Recognition of RcdA by a nanobody

A glutamate projected from a helix near the start of RcdA, an HTH-type transcriptional regulator from Capillimicrobium parvum. A designed 125-residue nanobody held it twice, by a salt bridge and by a hydrogen bond. All structures and outcomes here were computed rather than measured, and real binding may differ.

Target: MEQTAGPRRRRYDPARRERIAAAAIRVIARDGIDGLTHRAVAKEADVPLGSTSYHFGDMDELLRSAVELAEALNRDVLTEILERLEPERDLAAAMAGLVEELTVRQREQLMLDYELFLAARRRPNLREAARRWVDDGRALVRRFTADDITADTVSQVFEGLLVHAVVLGEPLEAARVEPLFRRALAG

Starting binder: QVQLVESGGGLVQAGGSLRLACIASGRTSSIKSMAWFRQAPGKEREFVAAIRRSGGTTYYGESVKGRFTISRDNAKNTVYLQMNRLKPEDTAVYFCAAYEGWYDWAGDEKYAAFWGQGTQVTVSS

Predicted starting complex, target first:
């Protein structure tokens, strides 16, 4: 594997498992979950076909690893975006800004996330990651609200707006949706 | 539009250290990860290190693991590469790259959306 002698061959990538999982996500985005195969993923990741089988025993394990990576990246990115919007100063404005960021600037990502999320109802190996997405989102909002019911209400408004944006193909501007969050916070 | 500017290159003796910086400007909120690549004369460009903007997960090429450290300062839109125990084989032009996709693997240059102009690192014996 390691090469010397000046010319640097392509080195064995120590994060190959994540590279393959990321490629699986991209295959799903392009072809849907039904298009996910070891061959398609190996081609997308630019790795030998045997590498995907070596790191992932079957397609269910590969899919589970892809969904877990997607969940972890989603959690990190959404947290970073919301914190930039200063939710402790004005949660309604911050949540409205987050809706705009996701539906306007992150639209393709949002649609992929919903495809993965809905796929969980038919596949037990995806269900834990989907539950984690829901729980993490509610916990993030809870940090800035007075009680569980208020946090739940704000989260439901947020999720409902995103579902509508995905289904109707319509971006949502912060100014349009901010009043909904103010109502939700007012109790 | 994102612009990347590298700095910190130079001449150093074997065993020495250098710290590279890459400052991003423009629409930097679109950046999801940043990476360093290098290219020695007559060789293919090689992945060195990458870091995700959110969560800070890092990745290293095999030849630099344990010697180089990538880090970030998101407030300054800057990524650093601390290079320790440098060897003559580390001599190369070092390039900064930035990625816009949440799921783009940062060790693969084909997914890089933006590139810097590069900074020369020379390690003398």
């Amino acid at each position: 594997m390691e090469q010397t002698a000046g010319p640097r061959r392509r080195r064995y990538d120590p994060a190959r498992r994540e590279r393959i999982a990321a490629a699986a996500i991209r295959v799903i985005a392009r072809d849907g979950i039904d298009g996910l195969t070891h061959r398609a993923v190996a081609k997308e990741a630019d790795v030998p076909l045997g590498s995907t089988s070596y790191h992932f025993g079957d397609m269910d394990e590969l899919l589970r690893s892809a969904v877990e990576l997607a969940e972890a990246l989603n959690r990190d990115v959404l947290t970073e975006i919301l914190e930039r919007l200063e939710p402790e100063r004005d949660l309604a404005a911050a949540m409205a800004g987050l809706v705009e960021e996701l539906t306007v600037r992150q639209r393709e990502q949002l649609m992929l996330d919903y495809e993965l999320f809905l796929a969980a109802r038919r596949r037990p190996n995806l269900r834990e990651a989907a539950r984690r997405w829901v729980d993490d989102g509610r916990a993030l909002v809870r940090r800035f609200t007075a009680d569980d019911i208020t946090a739940d209400t704000v989260s439901q408004v947020f999720e409902g707006l995103l579902v509508h944006a995905v289904v109707l193909g319509e971006p949502l501007e912060a100014a349009r949706v901010e009043p909904l969050f103010r109502r939700a916070l007012a109790g | 539009q994102v612009q990347l500017v590298e700095s910190g290159g130079g001449l150093v003796q074997a065993g020495g250290s250098l710290r590279l910086a890459c400052i991003a400007s423009g629409r930097t909120s679109s950046i999801k990860s940043m990476a360093w690549f290098r290219q020695a004369p007559g060789k293919e460009r090689e992945f060195v290190a990458a870091i995700r903007r959110s969560g800070g997960t890092t990745y290293y090429g095999e030849s630099v693991k344990g010697r180089f450290t990538i880090s970030r300062d998101n407030a300054k839109n800057t990524v650093y590469l601390q290079m320790n125990r440098l060897k003559p084989e580390d001599t190369a032009v070092y390039f900064c790259a930035a990625y816009e996709g949440w799921y783009d693997w940062a060790g693969d240059e084909k997914y890089a959306a933006f590139w810097g102009q590069g900074t020369q690192v020379t390690v003398s014996s």

That glutamate was target E18, and its partners were binder R52 and Y59 in the CDR2 loop, while CDR3 laid aromatic side chains across the target's helices. Numbering is sequential along each chain, not by an antibody scheme. Each step made one or more swaps in the template, the best binder up to that point.

1. S54H/Y59K replaced a CDR2 serine lying against target D76, V77 and E80, and the tyrosine that touched target A15 and bonded to E18. Relative to the template, predicted binding deteriorated. No reliable pose emerged. Losing the tyrosine's hydrogen bond may have mattered, but the swaps were not tested separately.

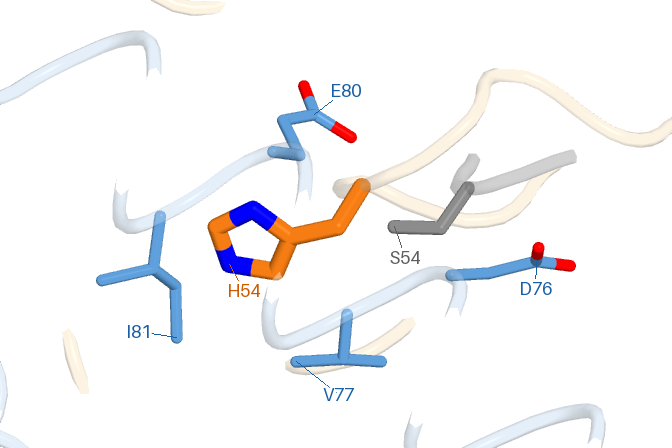
S54H near target D76, V77 and E80, with the old side chain gray, the new one orange and target residues blue. The close-ups each come from a single predicted structure, whose polar contacts are dashed; a bond that most other predictions lack is treated as absent in the text.

2. Y111Q changed a CDR3 tyrosine that rested on target R26 and hydrogen-bonded to both the side chain and backbone of target E44. Against the template, it won on predicted binding and was carried forward. The glutamine only grazed R26, so the contacts did not explain the gain.

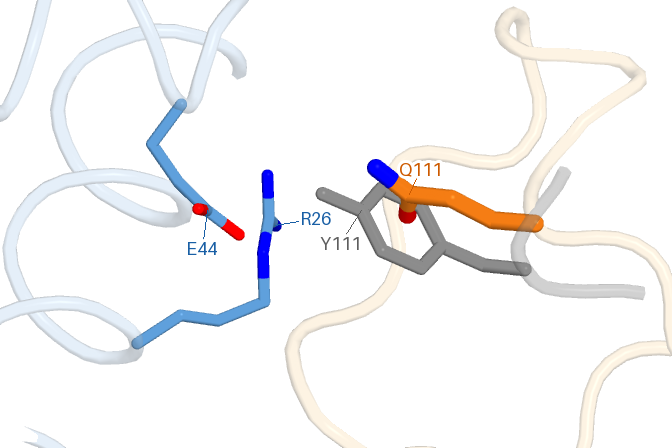
Y111Q beside target R26 and E44.

3. W105Y shrank the CDR3 ring covering target A15 and R19. In silico, affinity fell sharply. The binder could not be placed with confidence, suggesting that this particular template relied on the broad face of the indole.

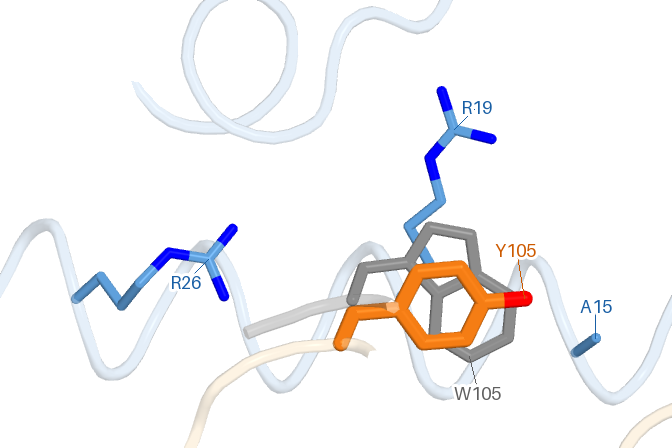
W105Y with target A15, R19 and R26.

4. Y103E/D104W altered adjacent CDR3 residues. The tyrosine sat among target I25, A70, L73 and L112 and bonded to Q109, while the aspartate brushed target R26. The pair rendered the modelled binder far less sticky. No dependable pose resulted. Burying a carboxylate among nonpolar groups was a plausible cost, though the bulky tryptophan may have contributed.

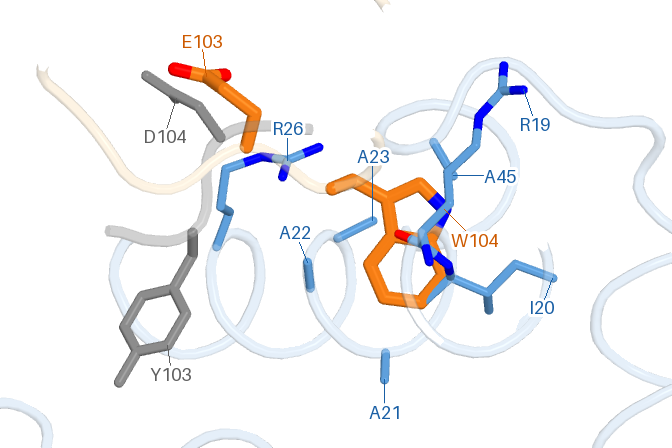
Y103E/D104W laid onto the template's pose, near target R19, A22 and R26.

5. K32Y/W102L replaced a CDR1 lysine that just reached target Q106 and a CDR3 tryptophan lying on target V77, Q106 and Q109. If made, the pair would be expected to improve binding greatly, and both swaps joined the template. Binder Y32 now covered target V77 and Q106, and the leucine met target L73 and Q109. Binder Y103 gained a hydrogen bond to target N74 and binder W105 reached target E18, although binder R53 lost its salt bridge to target E80. The two swaps together may have let CDR3 seat more snugly.

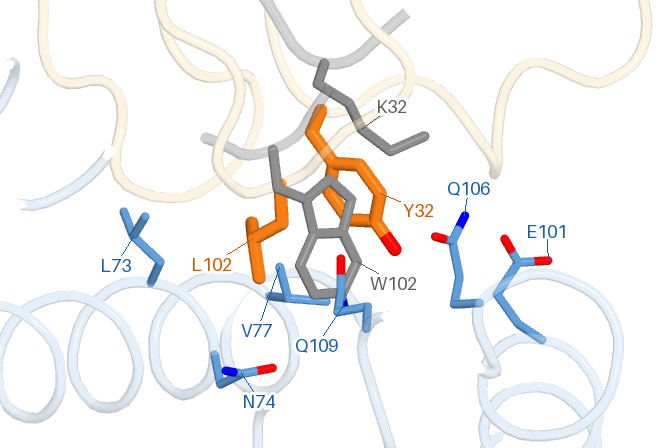
K32Y/W102L among target L73, V77, Q106 and Q109.

6. A112V enlarged a CDR3 alanine that had no lasting target contact. Modelling suggested that the binder retained its affinity, and the template stood. Valine found no steady partner either, which probably explained the indifference.

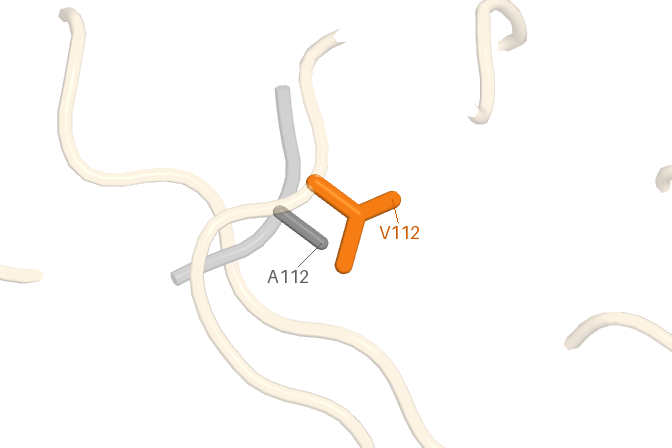
A112V, with no target residue close enough to draw.

7. S54K put a long cation in place of the serine against target D76 and V77. Computed binding deteriorated relative to the template. Lysine reached target E80 without forming a salt bridge, while the binder's framework N74 lost its hydrogen bond to E80 and binder Y32 left target Q106. Accommodating the long chain may have cost more than the nearby acids repaid.

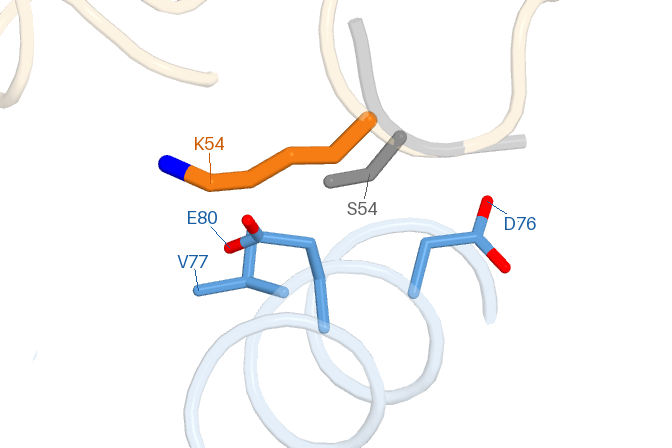
S54K beside target D76, V77 and E80.

8. Y32E exchanged the CDR1 ring on target V77 and Q106 for an acid. It likely tied with the template on predicted binding and was not kept. Glutamate merely skimmed V77, implying that the ring was dispensable and that step 5 may have owed more to the leucine.

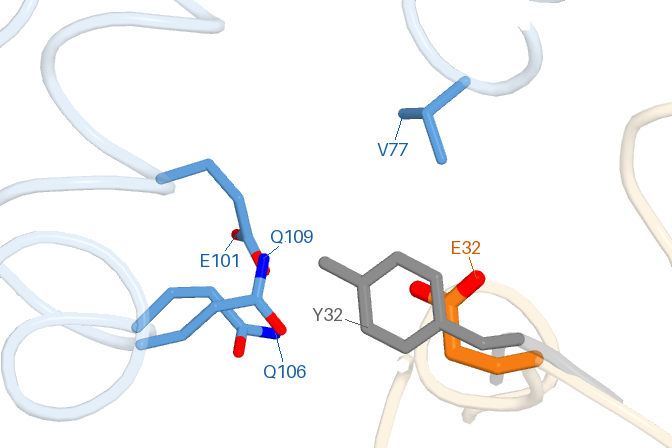
Y32E with target V77, E101 and Q106.

9. S54N placed a neutral amide where serine met target D76 and V77. In silico, affinity was about the same, and serine stayed. Asparagine kept both contacts and added target E80, apparently fitting without offering an advantage.

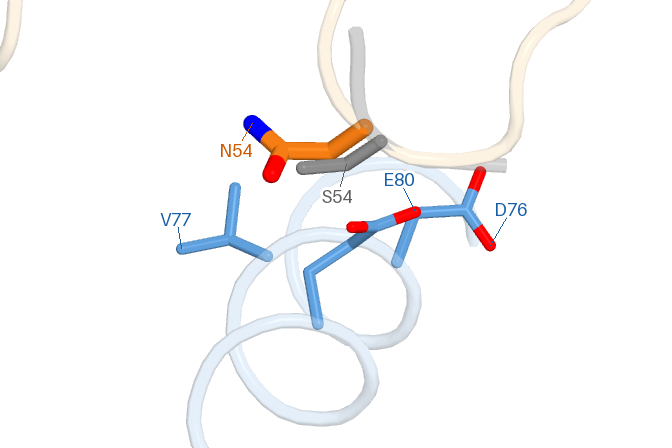
S54N near target D76, V77 and E80.

10. Y59R/Y103M removed two tyrosines, the first bonded to target E18, the second lodged in the nonpolar pocket around target L73 and bonded to target N74 and D113. The modelled binder became much less sticky. It docked differently, with the arginine lacking a steady partner and the methionine against target V77, L102, Q106 and Q109. One or both rings had presumably fixed its orientation.

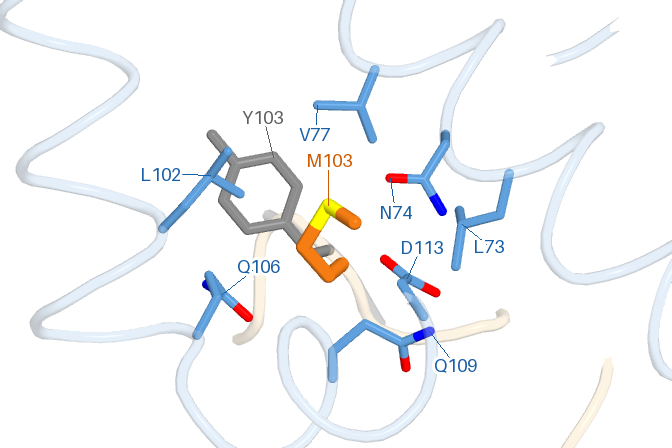
Y103M near target V77, L102, Q106 and Q109, with the template laid onto the variant's pose.

11. R52V/S54G trimmed the arginine that paired with target E18 and leaned on L73, along with the serine on target D76 and V77. Were these swaps made, binding would be expected to suffer. Valine kept L73 but could form no salt bridge, and glycine hardly reached target D76 and E80. Binder R53 regained its bridge to E80, seemingly too little compensation.

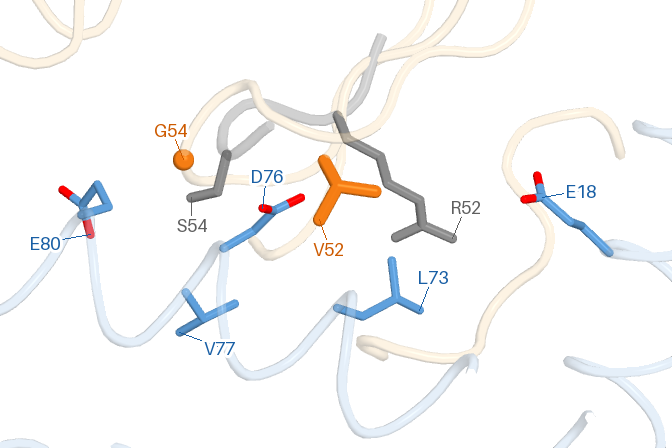
R52V/S54G with target E18, L73, D76 and V77.

12. R52Q/Y103L neutralized the arginine facing target E18 and replaced the pocket tyrosine bonded to target N74 and D113. Modelling suggested a large loss of affinity. No convincing pose was found. Glutamine lacks the charge and leucine the ring and hydroxyl, so either could have been responsible.

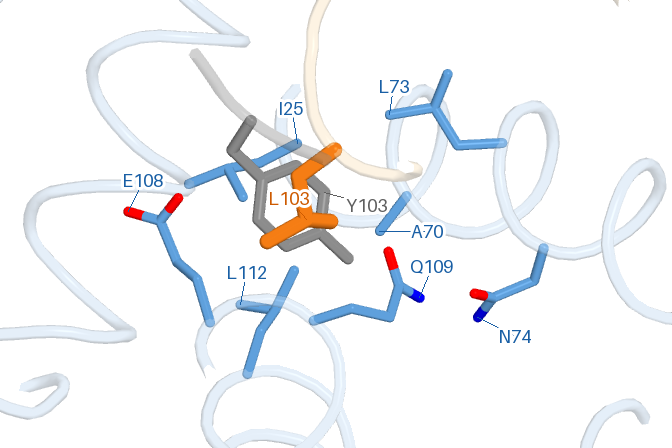
Y103L among target I25, A70, L73 and L112.

13. R52F/Y59F turned both polar partners of target E18 into phenylalanine. Relative to the template, predicted binding deteriorated severely. The pose shifted, leaving binder F52 without a stable contact and F59 on target A15. Plain rings offer a carboxylate neither countercharge nor a conventional hydrogen bond, which was the likely trouble.

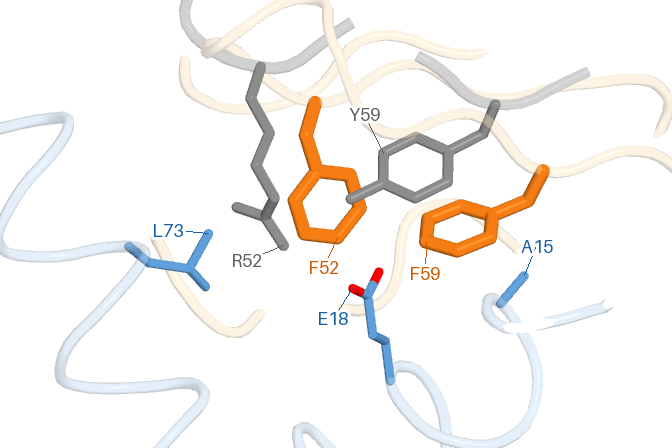
R52F/Y59F beside target A15, E18 and L73.

14. R53N removed a positive CDR2 charge close to target R84. Against the template, the computed result was a tie, and arginine remained. Asparagine lightly touched target E80. Any repulsion it relieved was probably minor.

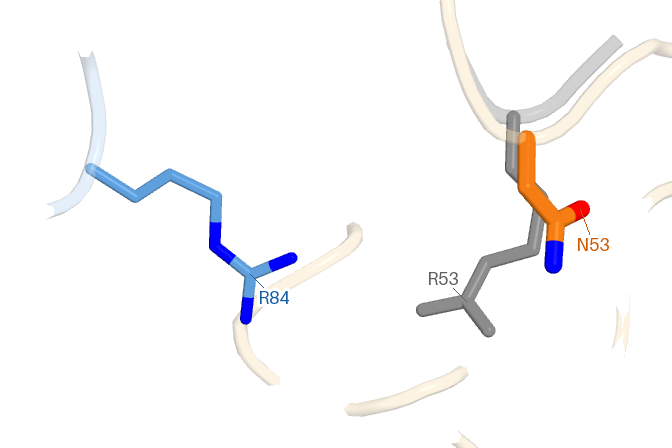
R53N with target R84.

15. S54A/W105Y changed the serine on target D76 and V77 and the tryptophan spanning target A15, E18 and R19. In silico, affinity was essentially unaltered, and neither swap was adopted. Alanine preserved the serine's contacts, while tyrosine held only R19. The contrast with step 3 suggested that the swaps from step 5, or the accompanying alanine, had eased reliance on the indole.

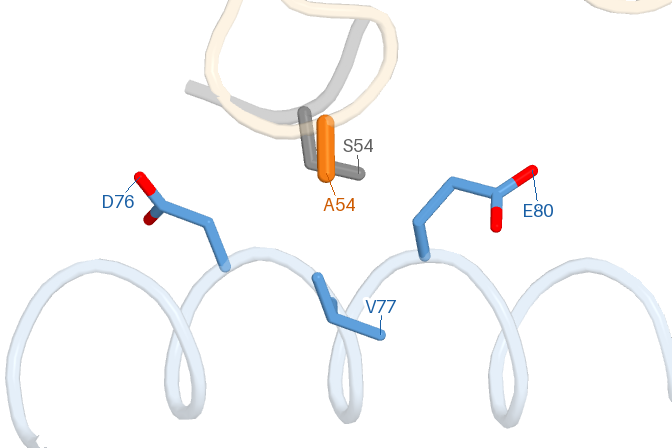
S54A near target D76, V77 and E80.

16. S30Y enlarged a CDR1 serine in glancing contact with target E101 and Q106. It left the modelled binder about as sticky as before, so the template was unchanged. The ring lay against target R105 and binder R53 paired with target E80, but these added contacts brought no evident benefit.

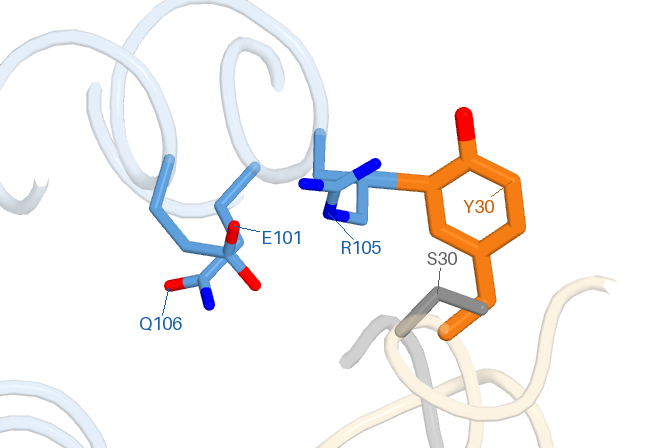
S30Y beside target E101, R105 and Q106.

17. T57N/Y103E changed a CDR2 threonine with no steady target partner and the tyrosine enclosed by target I25, A70, L73 and L112. If made, the pair would be predicted to compromise binding badly. The pose was uncertain. As in step 4, a charge in the nonpolar pocket was the likeliest cause, though it was never tested alone.

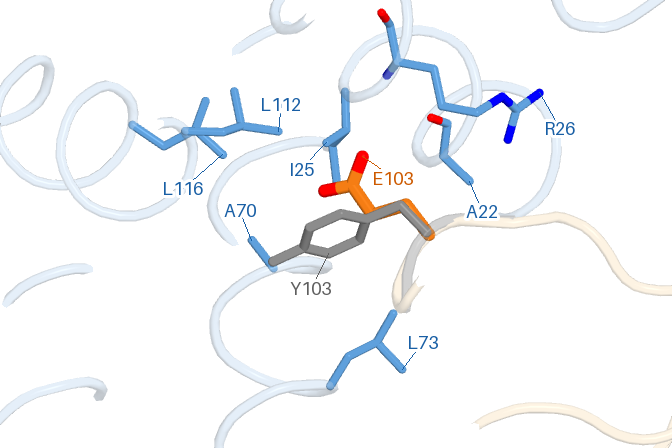
Y103E laid onto the template's pose, among target I25, A70, L73 and L112.

18. L102Y put an aromatic ring where the binder's leucine touched target L73 and Q109. Modelling suggested that the binder lost much of its affinity. Tyrosine spread over target V77, Q106 and Q109 and bonded to D113, but the pose shifted and binder Y103 lost its backbone hydrogen bond to target R26. Like the original tryptophan, the ring may have been too bulky for the loop to seat well.

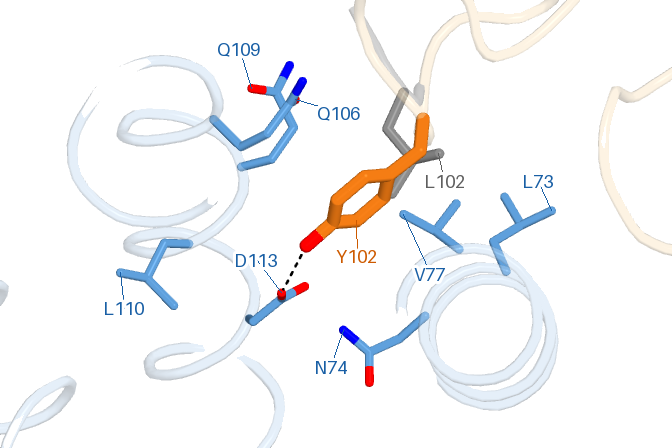
L102Y among target L73, V77, Q106, Q109 and D113.

The best design was the template formed in step 5. It carried K32Y/W102L/Y111Q, had a confidently modelled interface and was predicted to bind far better than the start.

Final binder: QVQLVESGGGLVQAGGSLRLACIASGRTSSIYSMAWFRQAPGKEREFVAAIRRSGGTTYYGESVKGRFTISRDNAKNTVYLQMNRLKPEDTAVYFCAAYEGLYDWAGDEKQAAFWGQGTQVTVSS

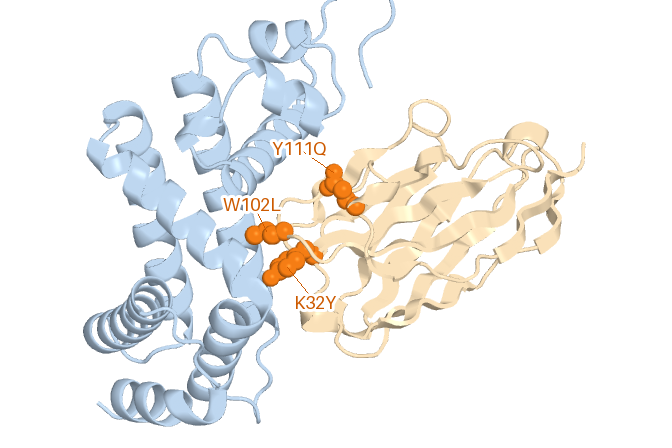
The final complex, with the target pale blue, the binder pale orange and side chains that differ from the start as orange spheres.

The predictions favored a binder with two anchors. One was tyrosine at binder position 103, its ring among target I25, A70, L73 and L112, with hydrogen bonds to target N74 and D113. The other was arginine at 52 with tyrosine at 59, giving target E18 a countercharge and a hydrogen bond donor. Every variant that disturbed either anchor fared worse, although each carried two swaps. Compact, aliphatic leucine was preferred at binder position 102, and glutamine over tyrosine at 111. Tryptophan was the safer ring at 105, position 54 accepted serine, alanine or asparagine, and positions 30, 32, 53 and 112 tolerated change. The predictions argued against an acid or an aliphatic substitute at 103, a large ring at 102, lysine at 54, and leaving target E18 without polar partners.